# Mutating a minibinder against a Bradyrhizobium acyl-CoA thioesterase

The starting design is an 86-residue minibinder that lays its first strand along a strand of the target, an acyl-CoA thioesterase from Bradyrhizobium.

Target: MDQEVRDRIADCSFRIYHRDIDMRGLVHTGTYVAYFESAANDMLRRSGVLGFFKPQPGAFAWVVRRVELTFHRPLAIDDLLHVSVTVARVGKSSLLFDGRIDRDGDALGDDPSVSASIVWVYVDASAQGAAPIPDEARAALLPLASTG

Starting design: RLTLLVRNRFFYRDKDDNGKQRSGELIAKVTVDGDKATAEIKEIKGVKNAENAKVVSAKIVKDGKDVYVNRTIDIKGQRHFFSVEL

Predicted structure:
């Protein structure tokens, strides 16, 4: 049996590459959205709930309703980023994610480089509006939400 | 038996500072023996007064071919979810 202690980093991390930089030398704003989406999917996968977000039968779907980013510090090519996403609230038809990006090497406890608030909504396109999150999905999501 | 020393970054809202978002790092020893998982907190960095932190649960979760150890840990009165892939 394997009795060796293995060191493992369990963060969702991204390095800023040249392709991520716009003509002004800044990271494309859309790149940050992609990082947060990737980190959200990774958190949901590791939690065993990602299957609830795959294509839904009929006219039901999960949609991104709102993405709010706040840029506190500049980031540059070759910076290593740690992207963290948590479920902040499970609503009747919505999920609120809270997120941040920290640059590797910055002190713990500092303000983030980027902070995010993201809302996904469960919708019924045939009713042209929000639909209640299915009971099974809601029960699986509630334990992931931070309390306090 | 598999033993991992796992580092997870996380963030929390600091109730003592108007809910300001702050980052921390959890270092935990995760042990998997058969179908059972346990976790031991080794260190929490970046969080003041975290000495009463405790593991609420640790369990193995499978998603297709992927296997994770998922832990809920109470840190300073807030529950945090941590995952590591085996």
């Amino acid at each position: 049996m394997d009795q060796e202690v293995r060191d493992r980093i369990a963060d969702c991390s991204f390095r800023i590459y040249h392709r991520d930089i716009d003509m002004r030398g800044l990271v494309h704003t859309g790149t940050y959205v992609a990082y947060f989406e990737s980190a959200a999917n990774d958190m949901l996968r590791r939690s065993g709930v990602l299957g609830f977000f795959k294509p839904q039968p009929g006219a039901f779907a999960w949609v991104v309703r709102r993405v709010e980013l706040t840029f506190h510090r500049p980031l540059a090519i070759d910076d290593l980023l740690h992207v963290s996403v948590t479920v902040a609230r499970v609503g009747k038809s919505s999920l609120l994610f809270d997120g941040r990006i920290d640059r590797d090497g910055d002190a713990l406890g500092d303000d983030p480089s980027v902070s995010a608030s993201i809302v996904w909504v469960y919708v019924d396109a045939s009713a042209q509006g929000a639909a209640p999150i299915p009971d099974e999905a809601r029960a699986a999501l509630l334990p992931l939400a931070s309390t306090g | 038996r598999l033993t991992l020393l796992v580092r997870n970054r996380f963030f929390y809202r600091d109730k003592d500072d108007n809910g300001k978002q702050r980052s921390g790092e959890l270092i935990a020893k995760v042990t998997v023996d058969g179908d059972k998982a346990t976790a031991e907190i080794k260190e929490i960095k970046g969080v003041k007064n975290a000495e009463n932190a405790k593991v609420v649960s640790a369990k193995i979760v499978k998603d297709g071919k992927d296997v994770y150890v998922n832990r809920t840990i109470d840190i300073k009165g807030q529950r945090h979810f941590f995952s590591v892939e085996l």

Binder Thr3, Leu5 and Arg7 make backbone hydrogen bonds along target Arg6 to Ala10. Binder Phe11, Arg13 and Gln21 meet the target's sheet around Asp98 and Arg100, while binder Tyr68, Asn70 and Phe81 reach helical Arg46, Ser47 and Leu144.

All structures and binding changes here are computed predictions, not measurements. Each variant is compared with its parent, the best design up to that point.

## Leu2→Ser + Phe11→Met

Computed binding goes up sharply, and this variant becomes the parent. Ser2 gives up leucine's packing on target Arg6. Met11 keeps phenylalanine's contacts with target Asp98, Gly99 and Arg100 but leaves Ser84 and Thr86, and binder Arg9 gains a backbone hydrogen bond to that Ser84. A flexible side chain may fit this sheet more easily, though neither mutation is tested alone.

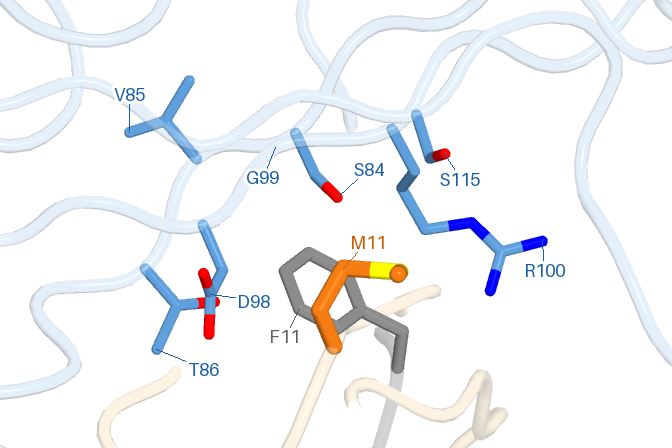
Phe11→Met near target Asp98, Gly99 and Arg100, with the old side chain gray, the new one orange and target residues blue. These views use one predicted model apiece and draw its polar contacts as dashes; the description keeps to bonds found in a majority of the models.

## Asn8→Gln

This variant comes out behind in the prediction. Asn8 only grazes target Ala10 and Asp11, whereas the longer glutamine packs on Ala10. Binder Phe10, however, loses its backbone hydrogen bond to target Arg100, which may outweigh the new contact.

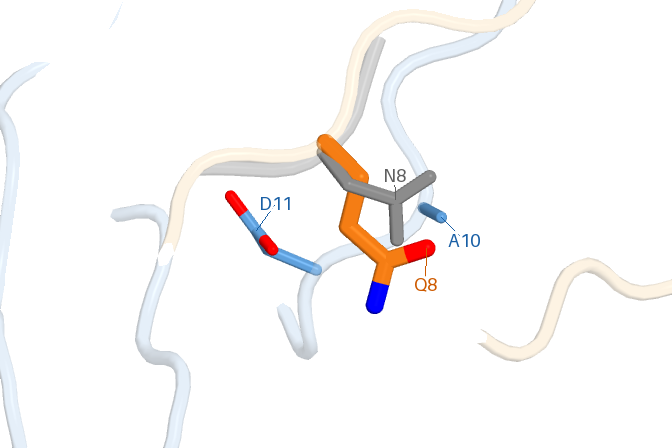
Asn8→Gln beside target Ala10 and Asp11.

## Met11→Phe + Glu25→Leu

The pair is predicted to weaken binding. Phenylalanine recovers its contacts with target Ser84 and Thr86, while binder Arg9 loses its backbone bond to Ser84. Leu25 fails to keep glutamate's packing on target Leu108. Either mutation could be responsible.

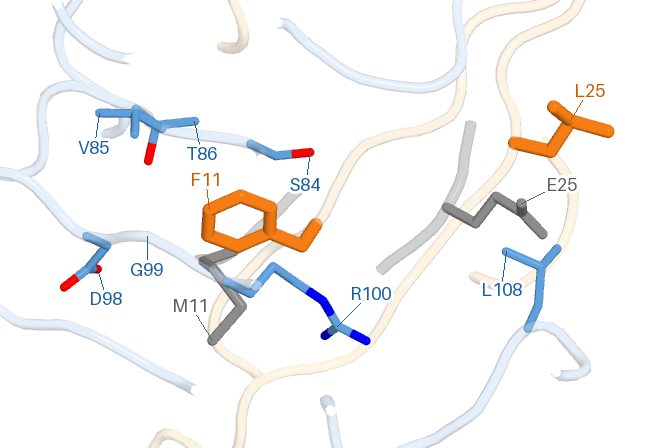
Met11→Phe and Glu25→Leu with target Ser84, Thr86, Arg100 and Leu108.

## Arg7→Asn + Val84→Arg

Computed binding falls steeply, and the pose shifts. Asn7 touches target Leu108 but lacks arginine's salt bridge to Asp7 and its backbone bonds to Arg8 and Ala10. Binder position 84 moves from target Ala10 to Val5. The original strand pairing is disrupted, with no way to apportion the cause.

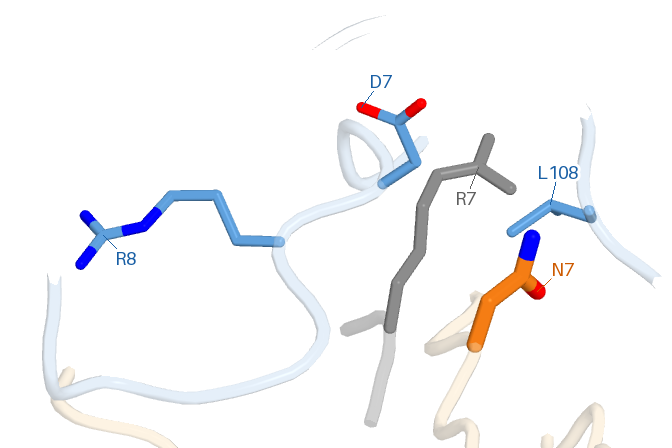
Arg7→Asn with target Asp7, Arg8 and Leu108.

## Ser23→Ala + Glu25→Val

The variant comes out ahead in the prediction and is the new parent. Ala23 gives up serine's hydrogen bond to target Arg100 and only brushes Arg100 and Pro112. Val25 packs on target Leu108, as glutamate did. Compact, uncharged side chains plausibly suit this loop, which has both nonpolar and acidic residues.

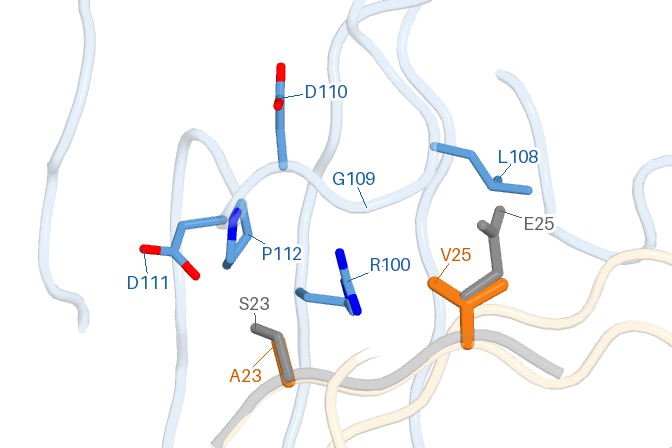
Ser23→Ala and Glu25→Val by target Arg100 and the Leu108 to Pro112 loop.

## Leu5→Glu

This mutation is predicted to weaken binding greatly. The backbone bonds to target Arg6 and Arg8 survive, but leucine's packing on target Val5 disappears. The paired strands seem to need leucine's nonpolar surface as well as hydrogen bonds.

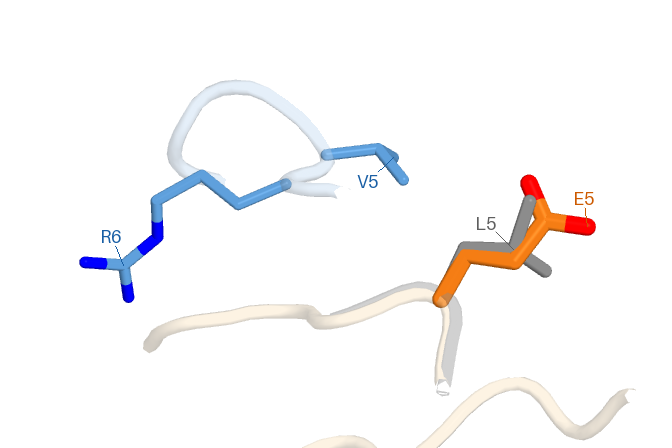
Leu5→Glu near target Val5 and Arg6, with the old binder laid onto the new pose.

## Tyr68→Trp

Computed binding is essentially unchanged, so the parent stays. Tryptophan packs on target Arg46 as tyrosine does and adds a hydrogen bond to its backbone, while binder Gln21 loses one to target Ser117. Either aromatic ring appears able to lie against the arginine.

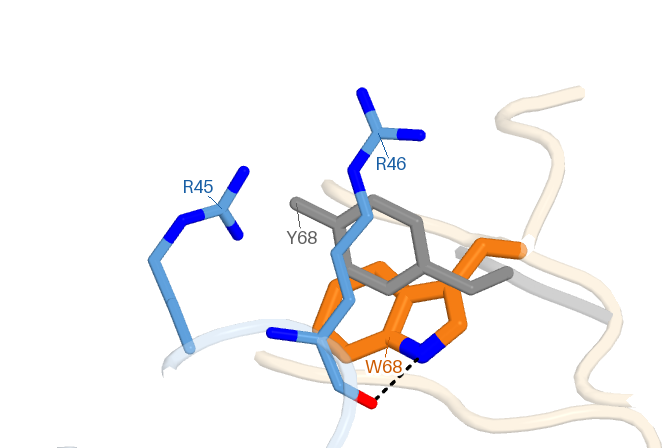
Tyr68→Trp beside target Arg45 and Arg46.

## Asn70→Tyr + Leu86→Glu

The pair comes out far behind in the prediction, in a shifted pose. Tyr70 packs on target Arg46 in place of asparagine's hydrogen bond to that residue's backbone. Binder position 86 has little contact before or after. The lost bond or the ring's bulk may matter, but the glutamate cannot be excluded.

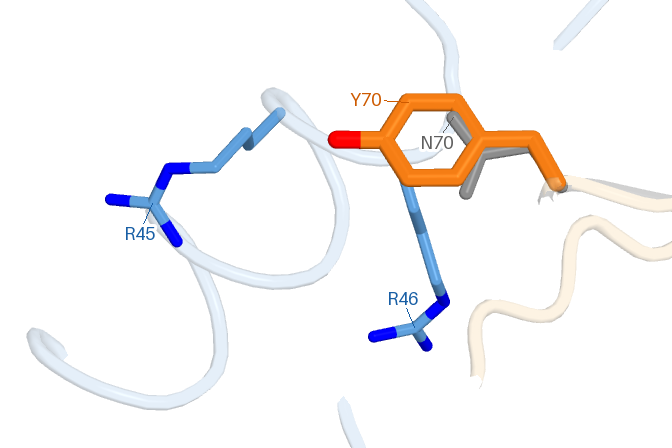
Asn70→Tyr near target Arg45 and Arg46, with the old binder laid onto the new pose.

## Arg7→Glu + Tyr68→Trp

Computed binding drops sharply. Glu7 keeps the backbone pairing but loses arginine's salt bridge with target Asp7 and its packing on Leu108. Trp68 rests on target Arg45 and Arg46. Since tryptophan alone makes little difference, the likely cause is position 7, where an acid replaces Asp7's positive partner.

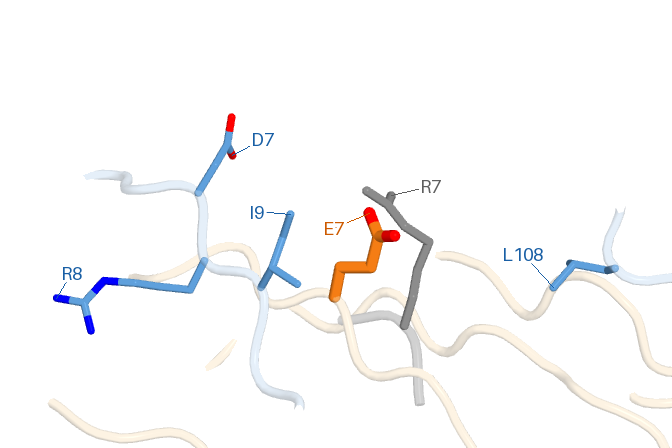
Arg7→Glu among target Asp7, Arg8, Ile9 and Leu108.

## Glu85→Ile

A large weakening of binding is predicted. Both residues make the same backbone bond to target Arg8, so the direct contacts do not explain it. Farther off, binder Arg9 loses its bonds to target Asp11 and Ser84. Negative charge may be useful near target Arg8 and Arg46.

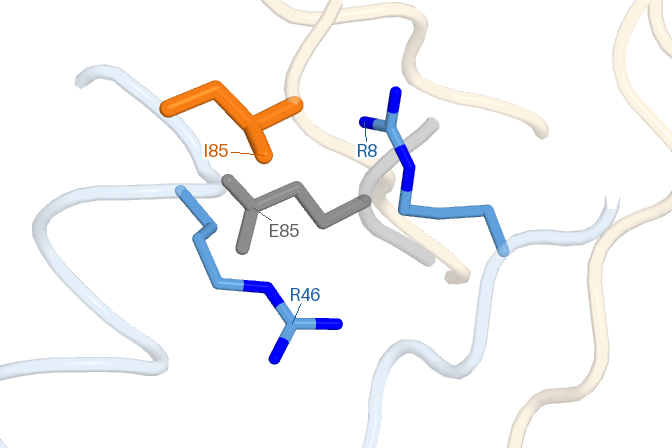
Glu85→Ile with target Arg8 and Arg46.

## Arg9→Thr

Computed binding goes up, and Thr9 is carried into the parent. Arginine forms salt bridges with target Asp11 and Asp102 but sits close to the like charge of Arg100. Threonine hydrogen-bonds to target Asp11 and Ser84 through both side chain and backbone, and packs on Arg100 and Leu108. Short-range bonding without the repulsion seems worth more than the salt bridges.

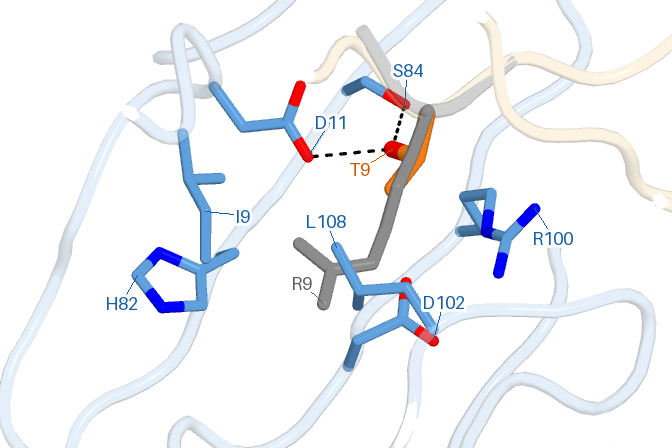
Arg9→Thr among target Asp11, Ser84, Arg100, Asp102 and Leu108.

## Leu4→Ile + Arg79→Ser

The prediction puts this variant level with the parent, which is retained. Ile4 loses leucine's packing on target Arg6, and Ser79 loses arginine's hydrogen bond to the backbone of target Leu142. Both contacts look dispensable, unless the two changes offset each other.

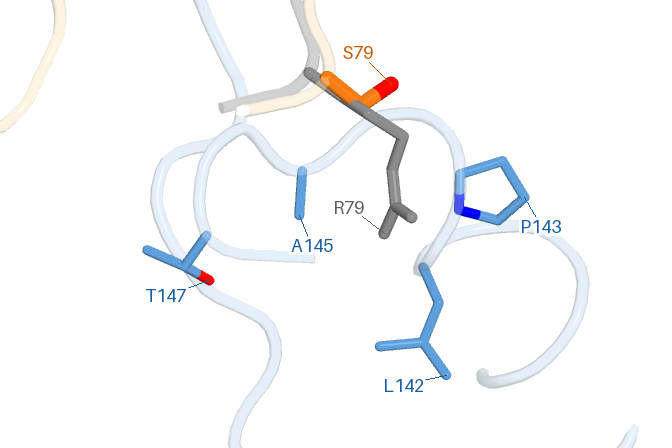
Arg79→Ser near target Leu142, Pro143 and Ala145.

## Asn8→His + Glu85→Ile

This variant comes out well behind in the prediction, and the binder shifts. His8 packs on target Arg8, away from asparagine's spot by Ala10 and Asp11. In this parent Glu85 forms a salt bridge with target Arg46; isoleucine cannot, and its backbone bond moves from Arg8 to Arg6. That fits the earlier Ile85 result, though histidine may contribute.

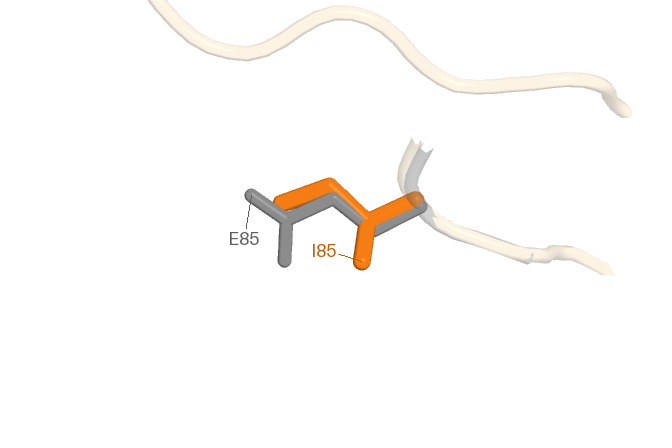
Glu85→Ile with the old binder laid onto the new pose and no target residue near enough to draw.

## Lys45→Pro + Phe81→Glu

Computed binding falls heavily, and the binder cannot be placed with confidence. In the parent, Lys45 scarcely reaches target Leu108, while Phe81 packs on target Ser47 and Leu144. A charge could spoil that packing, or proline could distort the binder's third strand.

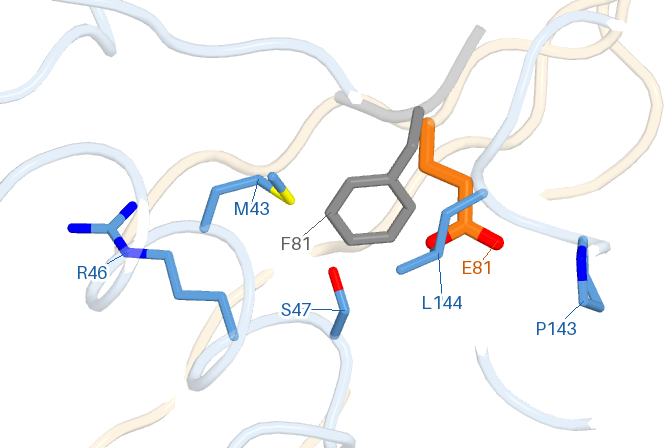
Phe81→Glu near target Ser47 and Leu144, with the variant laid onto the parent's pose.

## Arg13→Asn + Val84→Trp

These mutations are predicted to weaken binding severely, leaving no reliable pose. The parent's Arg13 forms a salt bridge with target Asp98 and a hydrogen bond to Ser117, and its Val84 packs on target Ala10. Asparagine lacks the charge and reach, and tryptophan may be too bulky.

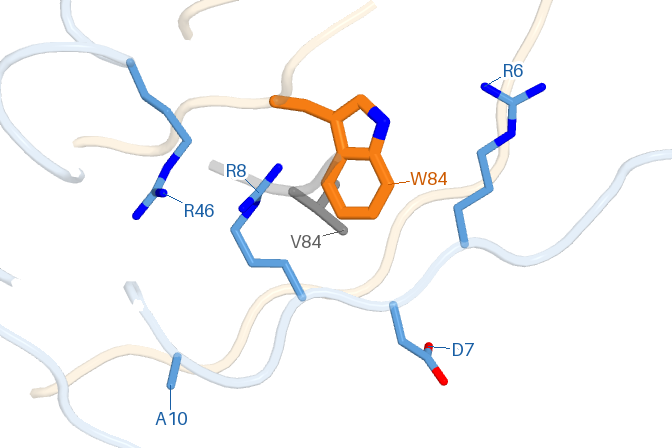
Val84→Trp near target Arg8, Ala10 and Arg46.

## Gln21→Leu + Ala23→Ser

Computed binding goes down. Leu21 still touches target Asp98 but cannot make glutamine's hydrogen bonds to it or to the Ala116 backbone. Ser23 keeps the contact with target Asp110 and loses alanine's packing on Arg100 and Pro112. Either loss could account for the result.

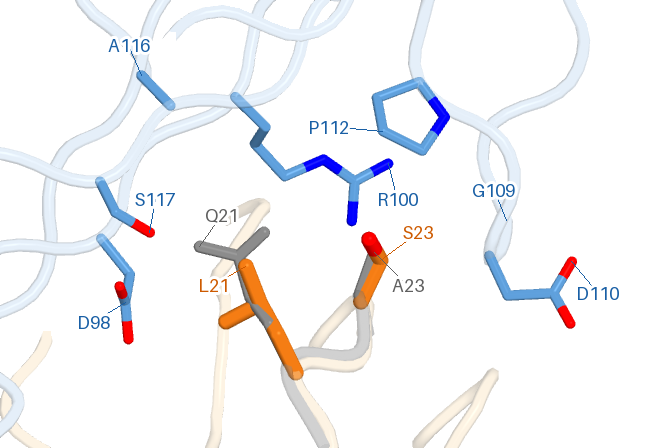
Gln21→Leu and Ala23→Ser with target Asp98, Arg100, Asp110, Pro112 and Ala116.

## Leu5→Gln

The variant lands far behind in the prediction. Backbone pairing with target Arg6 and Arg8 persists, but leucine's packing on target Asp7 goes, as does binder Arg7's salt bridge to it. Because neutral glutamine fares poorly too, charge alone is unlikely to explain the Glu5 result.

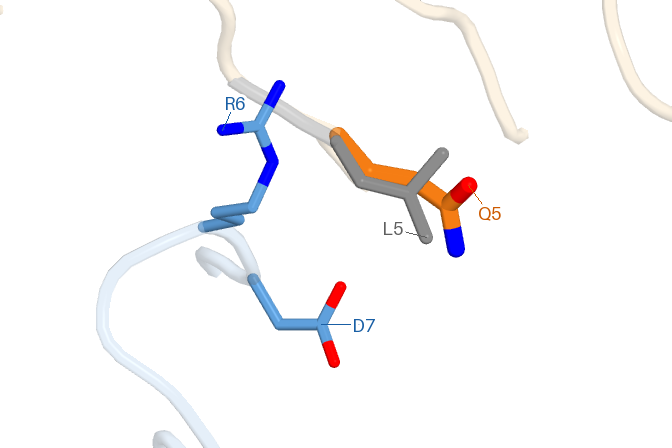
Leu5→Gln by target Arg6 and Asp7, with the old binder laid onto the new pose.

## Leu5→Phe + Phe81→Leu

Computed binding is much lower. Phe5 packs on target Gln3 and Val5, and its backbone bonds slip from Arg6 and Arg8 to Glu4 and Arg6. Leu81 keeps target Ser47 but loses Leu144. Nonpolar character may not suffice without the right size, though the two effects cannot be separated.

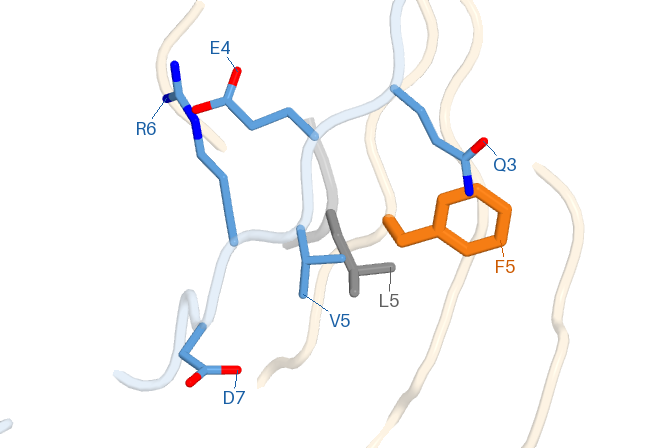
Leu5→Phe along the target stretch from Gln3 to Asp7.

## The final design

The best design carries Leu2→Ser + Arg9→Thr + Phe11→Met + Ser23→Ala + Glu25→Val. It comes out far ahead of the start in the prediction, with a confidently modelled interface.

Final design: RSTLLVRNTFMYRDKDDNGKQRAGVLIAKVTVDGDKATAEIKEIKGVKNAENAKVVSAKIVKDGKDVYVNRTIDIKGQRHFFSVEL

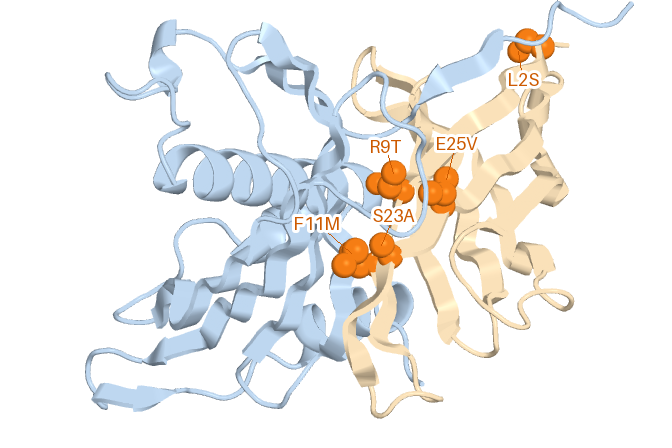
The final complex, with the target pale blue, the binder pale orange and side chains that differ from the start as orange spheres.

## What this target wants

The predictions favor a binder strand paired in register with target Arg6 to Ala10. Along it, they favor leucine at position 5, arginine at 7 facing target Asp7, and a small hydrogen-bonding threonine at 9 between target Asp11 and Ser84. Near target Arg46, they favor glutamate at binder position 85 and accept tyrosine or tryptophan at 68.

Evidence from paired mutations is less certain. It supports binder Met11 on the target's sheet, Arg13 and Gln21 bonding to target Asp98, and compact Ala23 and Val25 against the Leu108 loop. It also supports keeping binder Asn70, Phe81 and Val84.

The predictions disfavor polar residues at binder position 5, an acid at 7, larger replacements for Asn8, isoleucine at 85 and, more tentatively, bulk at 84 or a positive charge crowding target Arg100.